# A nanobody against a staphylococcal DUF1413 protein

The nanobody covers a patch of strands, with the end of a neighboring helix and adjoining loops, on a DUF1413 domain-containing protein from Staphylococcus. This surface mixes hydrophobic side chains with charges of both signs.

Target sequence: MIKLNQVIKEALKKKTGDRFEIKELFNSDDWEKETPQHRKDLGKEFVDYVENSKDFNLIYRKSDNHKVYERL

Starting nanobody: QVQLQESGGGLVQAGGSLRLTCALSERPFGLGILGWFRQPPGKEREFVASLNIRKDRTHYTDSVKGRFTISRDNAENTLYLQMNSLKTEDTAVYYCAAYNVGGGSGGDEDEYWGQGTQVTVSS

Modelled complex:
């Protein structure tokens, strides 16, 4: 089960200026094994982390409700 | 309830400029992202530009970089989009939006939209 600290660890590997969504941080098999609710919970936890972090910026929410982030 | 009202749209020739204004009735609770989106004829609404208030960072879709500038006047609760070097491809209904990022839920009610203003760029 993917946890918030794993999301943060993978996101920190992005270079300054990179844009990303959480699902892009993991291979598709591992991401698709998570339940829809767990993916939603990770999204909520990560945006709260980003809001209090100097490492990332939230850019916008896509029409499918997925968020696009920037590595700072 | 935050209400958003766009103005400043109209008809302009290619190469021209327009400045869109979005008046907010009050500041949204929590930390916010202010943004501009547009809906070209027959297409879905798409991202144009955003301003993250807390981080003081702006972002633009690639097709408008160097031509459009998002800014705000905090004292007037007003968001702007300065559009220069307009192209026919910029023709769309433009919407301003406010999104509260502190809520953490994609399904909550902290996203607010204006009714839109038409921008038409003629060749």
């Amino acid at each position: 089960m993917i946890k918030l600290n794993q999301v943060i660890k993978e996101a920190l590997k992005k270079k300054t200026g990179d844009r990303f969504e959480i699902k892009e941080l993991f291979n598709s098999d591992d991401w698709e094994k998570e339940t829809p609710q767990h993916r939603k919970d990770l999204g909520k936890e990560f945006v709260d982390y980003v809001e209090n972090s100097k490492d990332f910026n939230l850019i916008y929410r896509k029409s499918d409700n997925h968020k696009v982030y920037e590595r700072l | 309830q935050v209400q958003l009202q766009e103005s400043g749209g109209g008809l302009v020739q290619a190469g021209g400029s327009l400045r869109l204004t979005c008046a907010l009735s009050e500041r949204p609770f929590g930390l916010g992202i202010l943004g501009w989106f547009r809906q070209p004829p027959g297409k879905e609404r798409e991202f144009v530009a955003s301003l993250n208030i807390r981080k003081d960072r702006t972002h633009y879709t690639d097709s408008v970089k160097g031509r459009f500038t998002i800014s705000r006047d905090n004292a007037e609760n007003t968001l702007y989009l300065q559009m220069n070097s307009l192209k026919t491809e910029d023709t769309a209904v433009y919407y301003c939006a406010a999104y509260n990022v502190g809520g953490g839920s994609g399904g909550d009610e902290d996203e607010y939209w204006g009714q839109g203003t038409q921008v038409t760029v003629s060749s």

All structures and binding effects described here are computed, not measured at the bench. Numbering runs sequentially along each chain and follows no antibody scheme. Each mutant makes one change to the template, meaning the best design so far, and is compared with it.

Mutant 1. G106Q is predicted to be harmless. The binder's Gly106 lies in CDR3 and has no lasting contact with the target, so there is little to lose directly. The mutant cannot be placed reliably, which leaves any role for the glutamine unknown. The starting design remains the template.

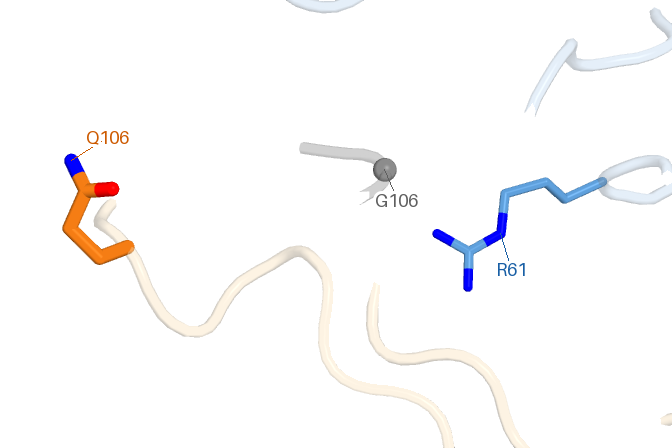
G106Q near target Arg61, with the mutant laid onto the earlier design's pose; in all close-ups the old side chain is gray, the new one orange and target residues blue. These views use one predicted model apiece and draw its polar contacts as dashes; a bond that most other predictions lack is treated as absent in the text.

Mutant 2. Y99H, also in CDR3, is predicted to be harmless. The binder's Tyr99 rests against the target's Leu58 and Arg61. Histidine offers a smaller, more polar ring that might do similar work, but the mutant's position on the target is too uncertain to tell. The template is unchanged.

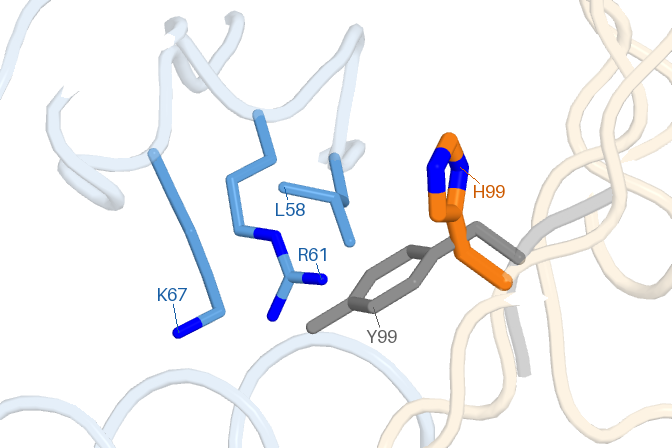
Y99H with target Leu58, Arg61 and Lys67.

Mutant 3. The prediction for V101I is again harmless. In CDR3, valine and isoleucine both lie against the target's Glu51 and Leu58. The extra carbon appears to fit without finding a new partner, and the template keeps valine.

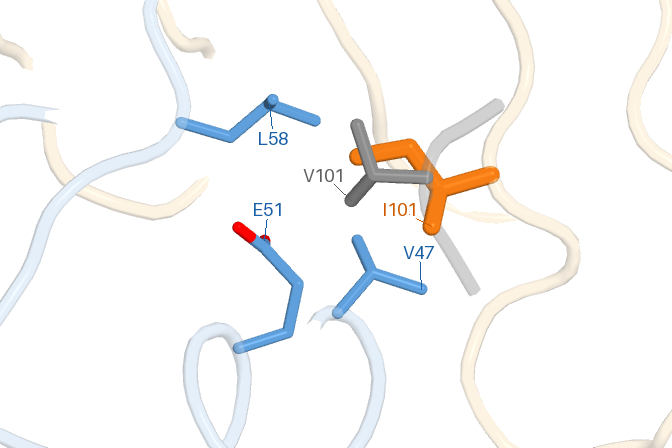
V101I with target Val47, Glu51 and Leu58.

Mutant 4. H59F is predicted to be helpful. The binder's His59, in CDR2, presses on the target's Ile59 and Glu70 and hydrogen-bonds to the latter. Phenylalanine gives up that bond but keeps the packing and extends it to the target's Arg19, so a larger nonpolar ring probably suits this spot. Elsewhere, binder Lys65 no longer sits near the like charge of target Arg19, while binder Asn52 loses its bond to the target's Leu58 backbone and binder Val101 leaves target Glu51. This mutant becomes the template.

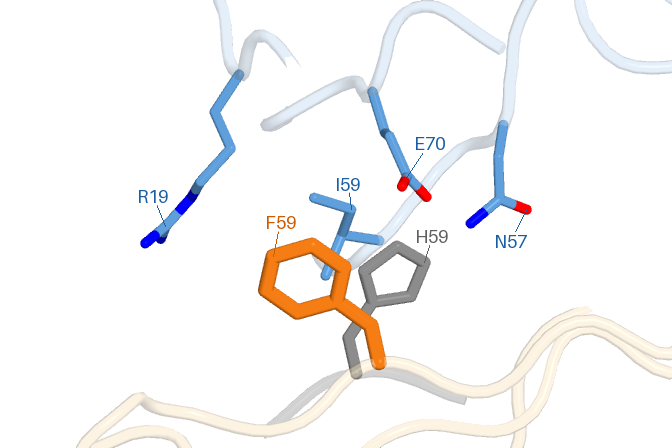
H59F with target Arg19, Asn57, Ile59 and Glu70.

Mutant 5. Y99R is predicted to be very harmful. In the new template, the binder's Tyr99 lies against the target's Leu58, Arg61 and Lys67. Arginine would bring a positive charge close to two others, so repulsion is a plausible cause, though no reliable pose emerges to support it. Tyrosine stays.

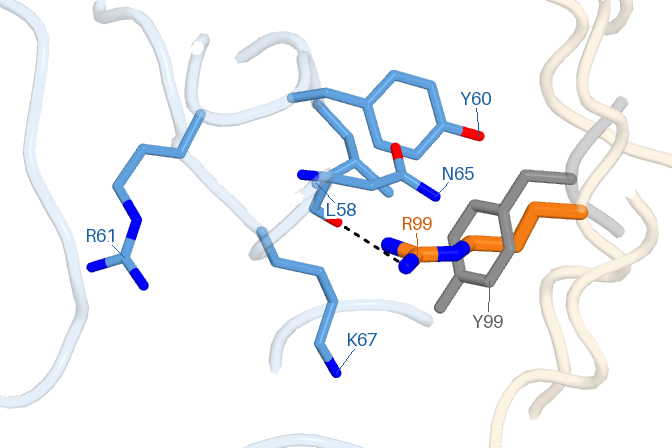
Y99R with target Leu58, Tyr60, Arg61, Asn65 and Lys67.

Mutant 6. Reversing a CDR3 charge with E109K is predicted to be harmful. The binder's Glu109 forms salt bridges with the target's Arg61 and Lys67, whereas lysine finds no steady partner. Binder Tyr99 also slips off target Lys67, although binder Val101 regains target Glu51. This basic patch seems to prefer an acid opposite it, and the change is dropped.

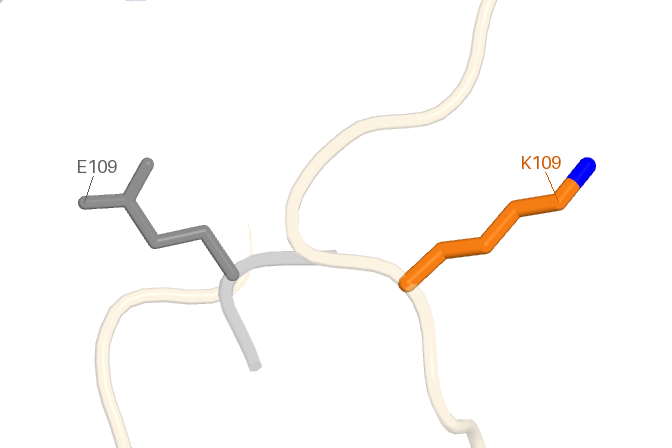
E109K, with the old binder laid onto the new pose and no target residue close enough to be drawn.

Mutant 7. K55V, in CDR2, is predicted to be severely harmful. The binder's Lys55 leans on the target's Glu51 and hydrogen-bonds to the backbone of target Val50, Ser53 and Phe56. Carbonyls exposed where a helix ends make a good seat for a lysine's charged tip. Valine has neither the reach nor the donor group, which may be why the mutant has no dependable pose. The template retains lysine.

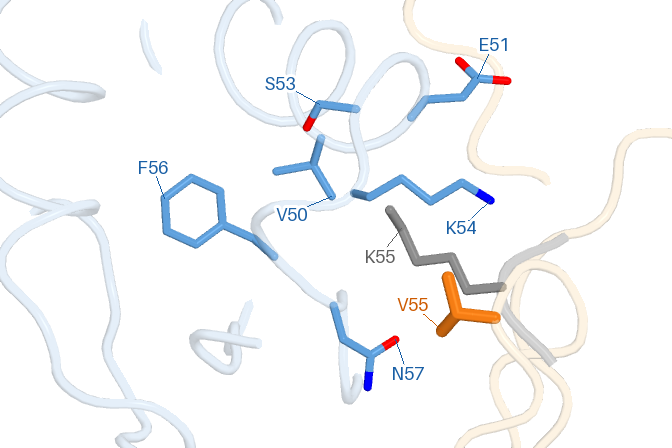
K55V with target Val50, Glu51, Ser53, Lys54, Phe56 and Asn57.

Mutant 8. One position back in CDR2, R54Y is predicted to be harmful. The binder's Arg54 hydrogen-bonds to the backbone of the target's Glu51, while tyrosine makes no persistent contact. Binder Tyr99 also loses its hold on target Leu58 and Lys67. A flexible, positive side chain probably suits this helix end better than a neutral ring, and arginine is kept.

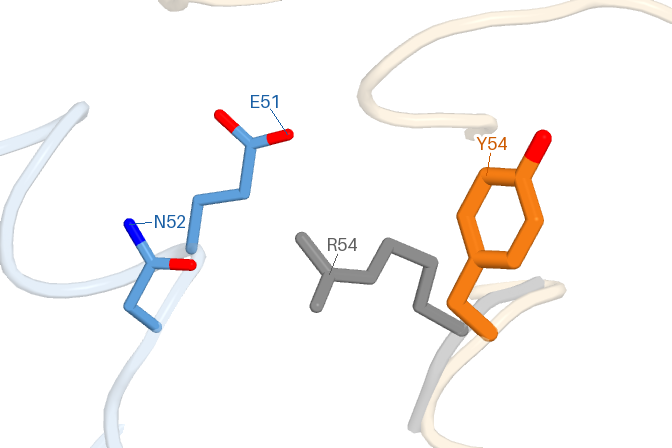
R54Y with target Glu51 and Asn52.

Mutant 9. R54E is predicted to be strongly harmful. Glutamate cannot donate the hydrogen bond that arginine gives to the target's Glu51 backbone, and it would put a negative charge beside that acidic residue. This reading rests on chemistry, since the mutant's placement is unresolved. The template stands.

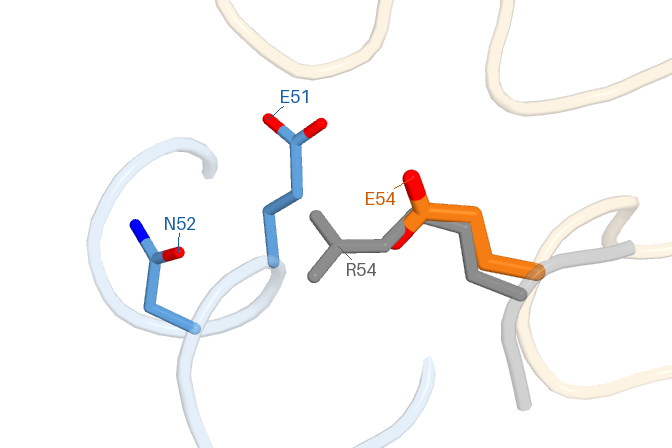
R54E with target Glu51 and Asn52.

Mutant 10. E111Y, in CDR3, is predicted to be helpful. The binder's Glu111 packs against the target's Arg61 and forms a salt bridge with it. Tyrosine keeps the packing and hydrogen-bonds to that arginine's backbone, while binder Asp110 takes up a salt bridge with it. Binder Glu109 loses its own bridge to Arg61, and binder Tyr99 leaves target Lys67. The gain may come from engaging the arginine through a ring, a backbone bond and a charge at once. The template now carries H59F+E111Y.

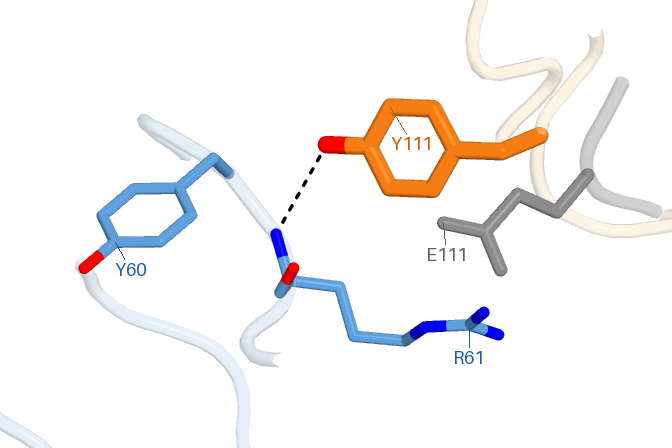
E111Y with target Tyr60 and Arg61.

Mutant 11. Y99L is predicted to be harmless. Leucine only grazes the target's Leu58 and Arg61, where tyrosine sits firmly, and binder Glu109 comes to rest against target Lys67. An aromatic ring is apparently not essential here, but with nothing gained overall, the template keeps it.

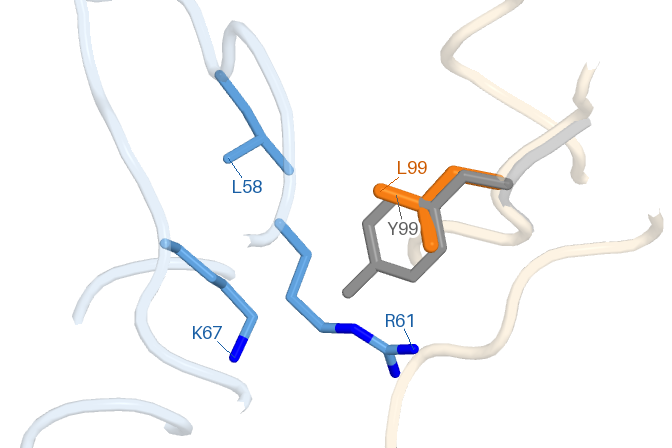
Y99L with target Leu58, Arg61 and Lys67.

Mutant 12. The prediction for R54K is harmless as well. In this template the binder's Arg54 only brushes the target's Glu51 and Asn52. Lysine hydrogen-bonds to the backbone of the first and also bonds to the second, and binder Lys55 gains contact with target Asn57. These additions bring no clear advantage. Set beside tyrosine and glutamate, the result suggests that positive charge is what counts. Arginine remains.

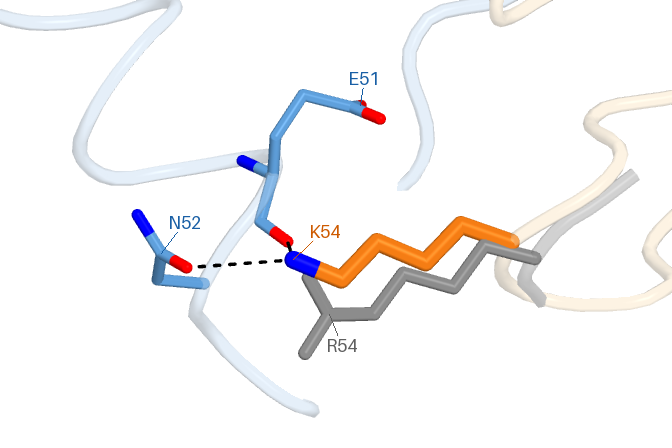
R54K with target Glu51 and Asn52.

Mutant 13. F59Y is predicted to be very harmful, though it adds only a hydroxyl. Tyrosine still lies on the target's Ile59 and Glu70 and gains hydrogen bonds to target Asn57 and Glu70, but it loses target Arg19. Its neighbors rearrange: binder Asn52 trades its bond to target Asn57 for one to the target's Leu58 backbone, binder Lys55 engages Asn57, and binder Arg57 lifts off target Asn57 and Leu72. The hydroxyl may disturb a well-fitted CDR2 network, costing more than its new bonds return. Phenylalanine is retained.

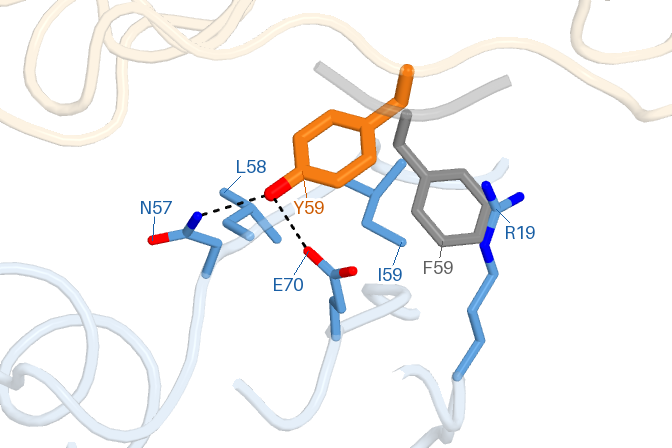
F59Y with target Arg19, Asn57, Leu58, Ile59 and Glu70.

Mutant 14. Y99M is predicted to be harmful. Methionine lies against the target's Leu58 and Arg61 just as tyrosine does. The contacts do not explain the loss, especially since leucine is tolerated while touching less. The template keeps tyrosine.

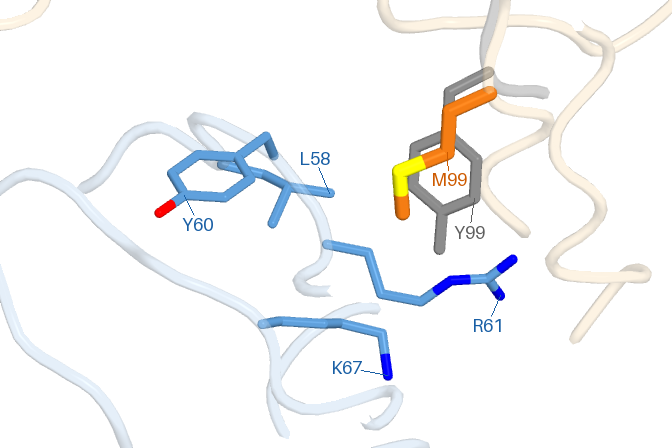
Y99M with target Leu58, Tyr60, Arg61 and Lys67.

Mutant 15. Y111Q is predicted to be harmful. Glutamine still packs against the target's Arg61, but tyrosine's bond to its backbone disappears, as does the salt bridge from binder Asp110. New contacts from binder Arg54 to target Asn52 and from binder Tyr99 to target Lys67 do not make up the difference. Like glutamate, glutamine seems to hold the arginine less well than tyrosine, which stays.

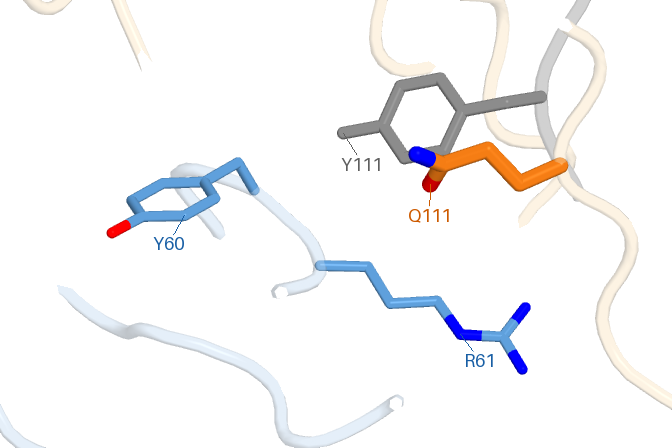
Y111Q with target Tyr60 and Arg61.

Mutant 16. S50V, in CDR2, is predicted to be highly harmful. The binder's Ser50 hydrogen-bonds to the backbone of the target's Ile59, whereas valine merely packs against that residue. Covering a polar backbone group without giving it a partner is costly, and the branched side chain may also crowd the site. The change is discarded.

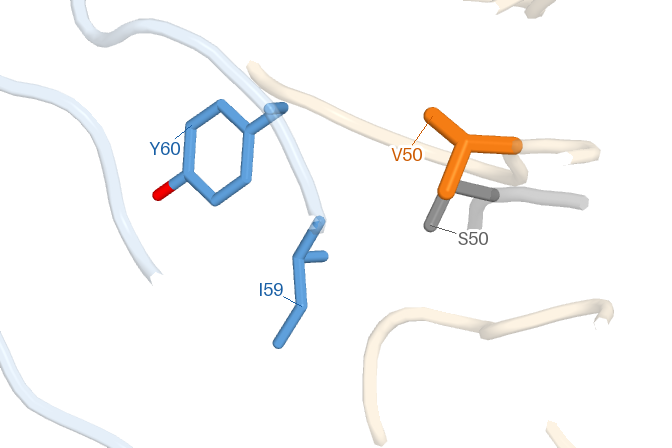
S50V with target Ile59 and Tyr60.

Mutant 17. For N52Y the prediction is also very harmful. The binder's Asn52, in CDR2, hydrogen-bonds to the target's Asn57. A bulky ring may be unable to fit or to reproduce that bond, although the mutant's pose is too uncertain to show either. Asparagine remains in the template.

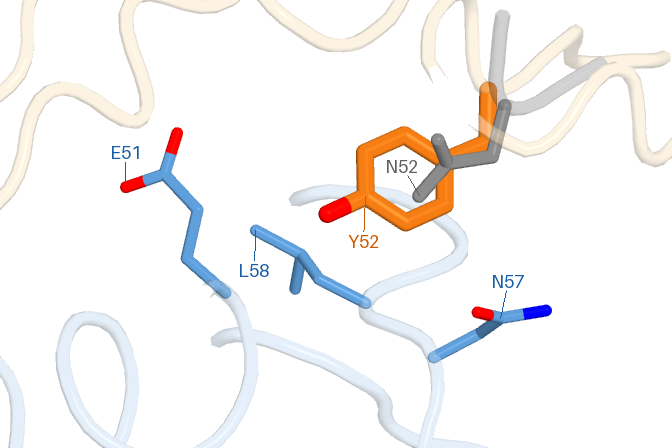
N52Y with target Glu51, Asn57 and Leu58.

Mutant 18. E109D is predicted to be helpful. In this template the binder's Glu109 has no stable contact with the target. Aspartate forms a salt bridge with the target's Lys67, and its own backbone hydrogen-bonds to target Arg61. The shorter acid probably lets CDR3 settle against the basic patch, consistent with the poor result for lysine here. This mutant becomes the template.

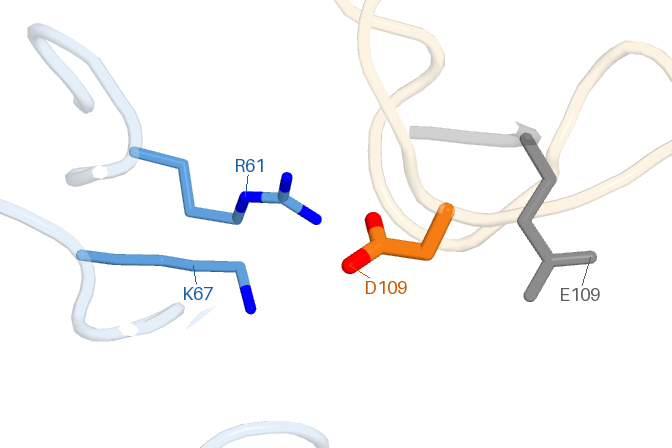
E109D with target Arg61 and Lys67, with the old binder laid onto the new pose.

The best design overall is H59F+E109D+E111Y. It is predicted to be a large improvement on the starting nanobody, and its modelled interface carries moderate confidence.

Final nanobody: QVQLQESGGGLVQAGGSLRLTCALSERPFGLGILGWFRQPPGKEREFVASLNIRKDRTFYTDSVKGRFTISRDNAENTLYLQMNSLKTEDTAVYYCAAYNVGGGSGGDDDYYWGQGTQVTVSS

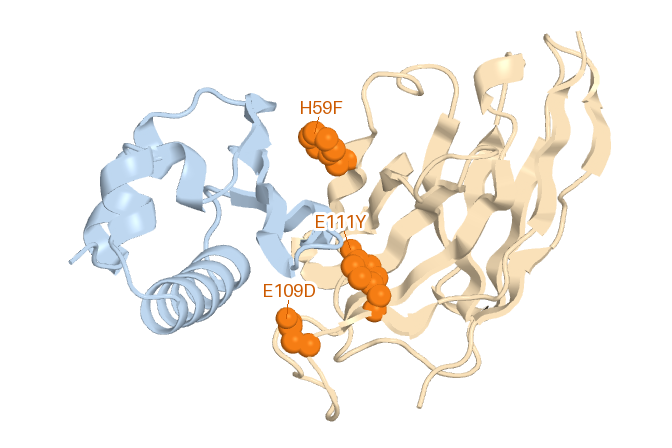
The whole final complex, with the target pale blue, the binder pale orange and the side chains that differ from the start as orange spheres.

What does this target want from a binder? In CDR2, the predictions favor precisely placed polar groups: a small hydroxyl at Ser50 for the target's Ile59 backbone, a compact amide at Asn52 for target Asn57, and the long, charged Lys55 for the backbone around the helix end. Binder position 54 does best with arginine or lysine near target Glu51. Position 59 favors a plain phenyl ring against target Arg19, Ile59 and Glu70.

In CDR3, the predictions favor surrounding the target's Arg61 and Lys67 with a short acid at 109 and tyrosine at 111, supported by Asp110. Binder Tyr99 and Val101 cover target Leu58, with leucine tolerated at 99 and isoleucine at 101. Binder Ile33, Phe37, Phe47, Arg57 and Asp62 also contact the target in the final model, but their preferences are untested.

The predictions argue against positive charge at binder positions 99 and 109, an acid or aromatic ring at 54, valine at 50 or 55, tyrosine at 52 or 59, methionine at 99 and glutamine at 111. Above all, they favor preserving the hydrogen bonds from CDR2 to the target's backbone while matching the charge of each neighboring patch.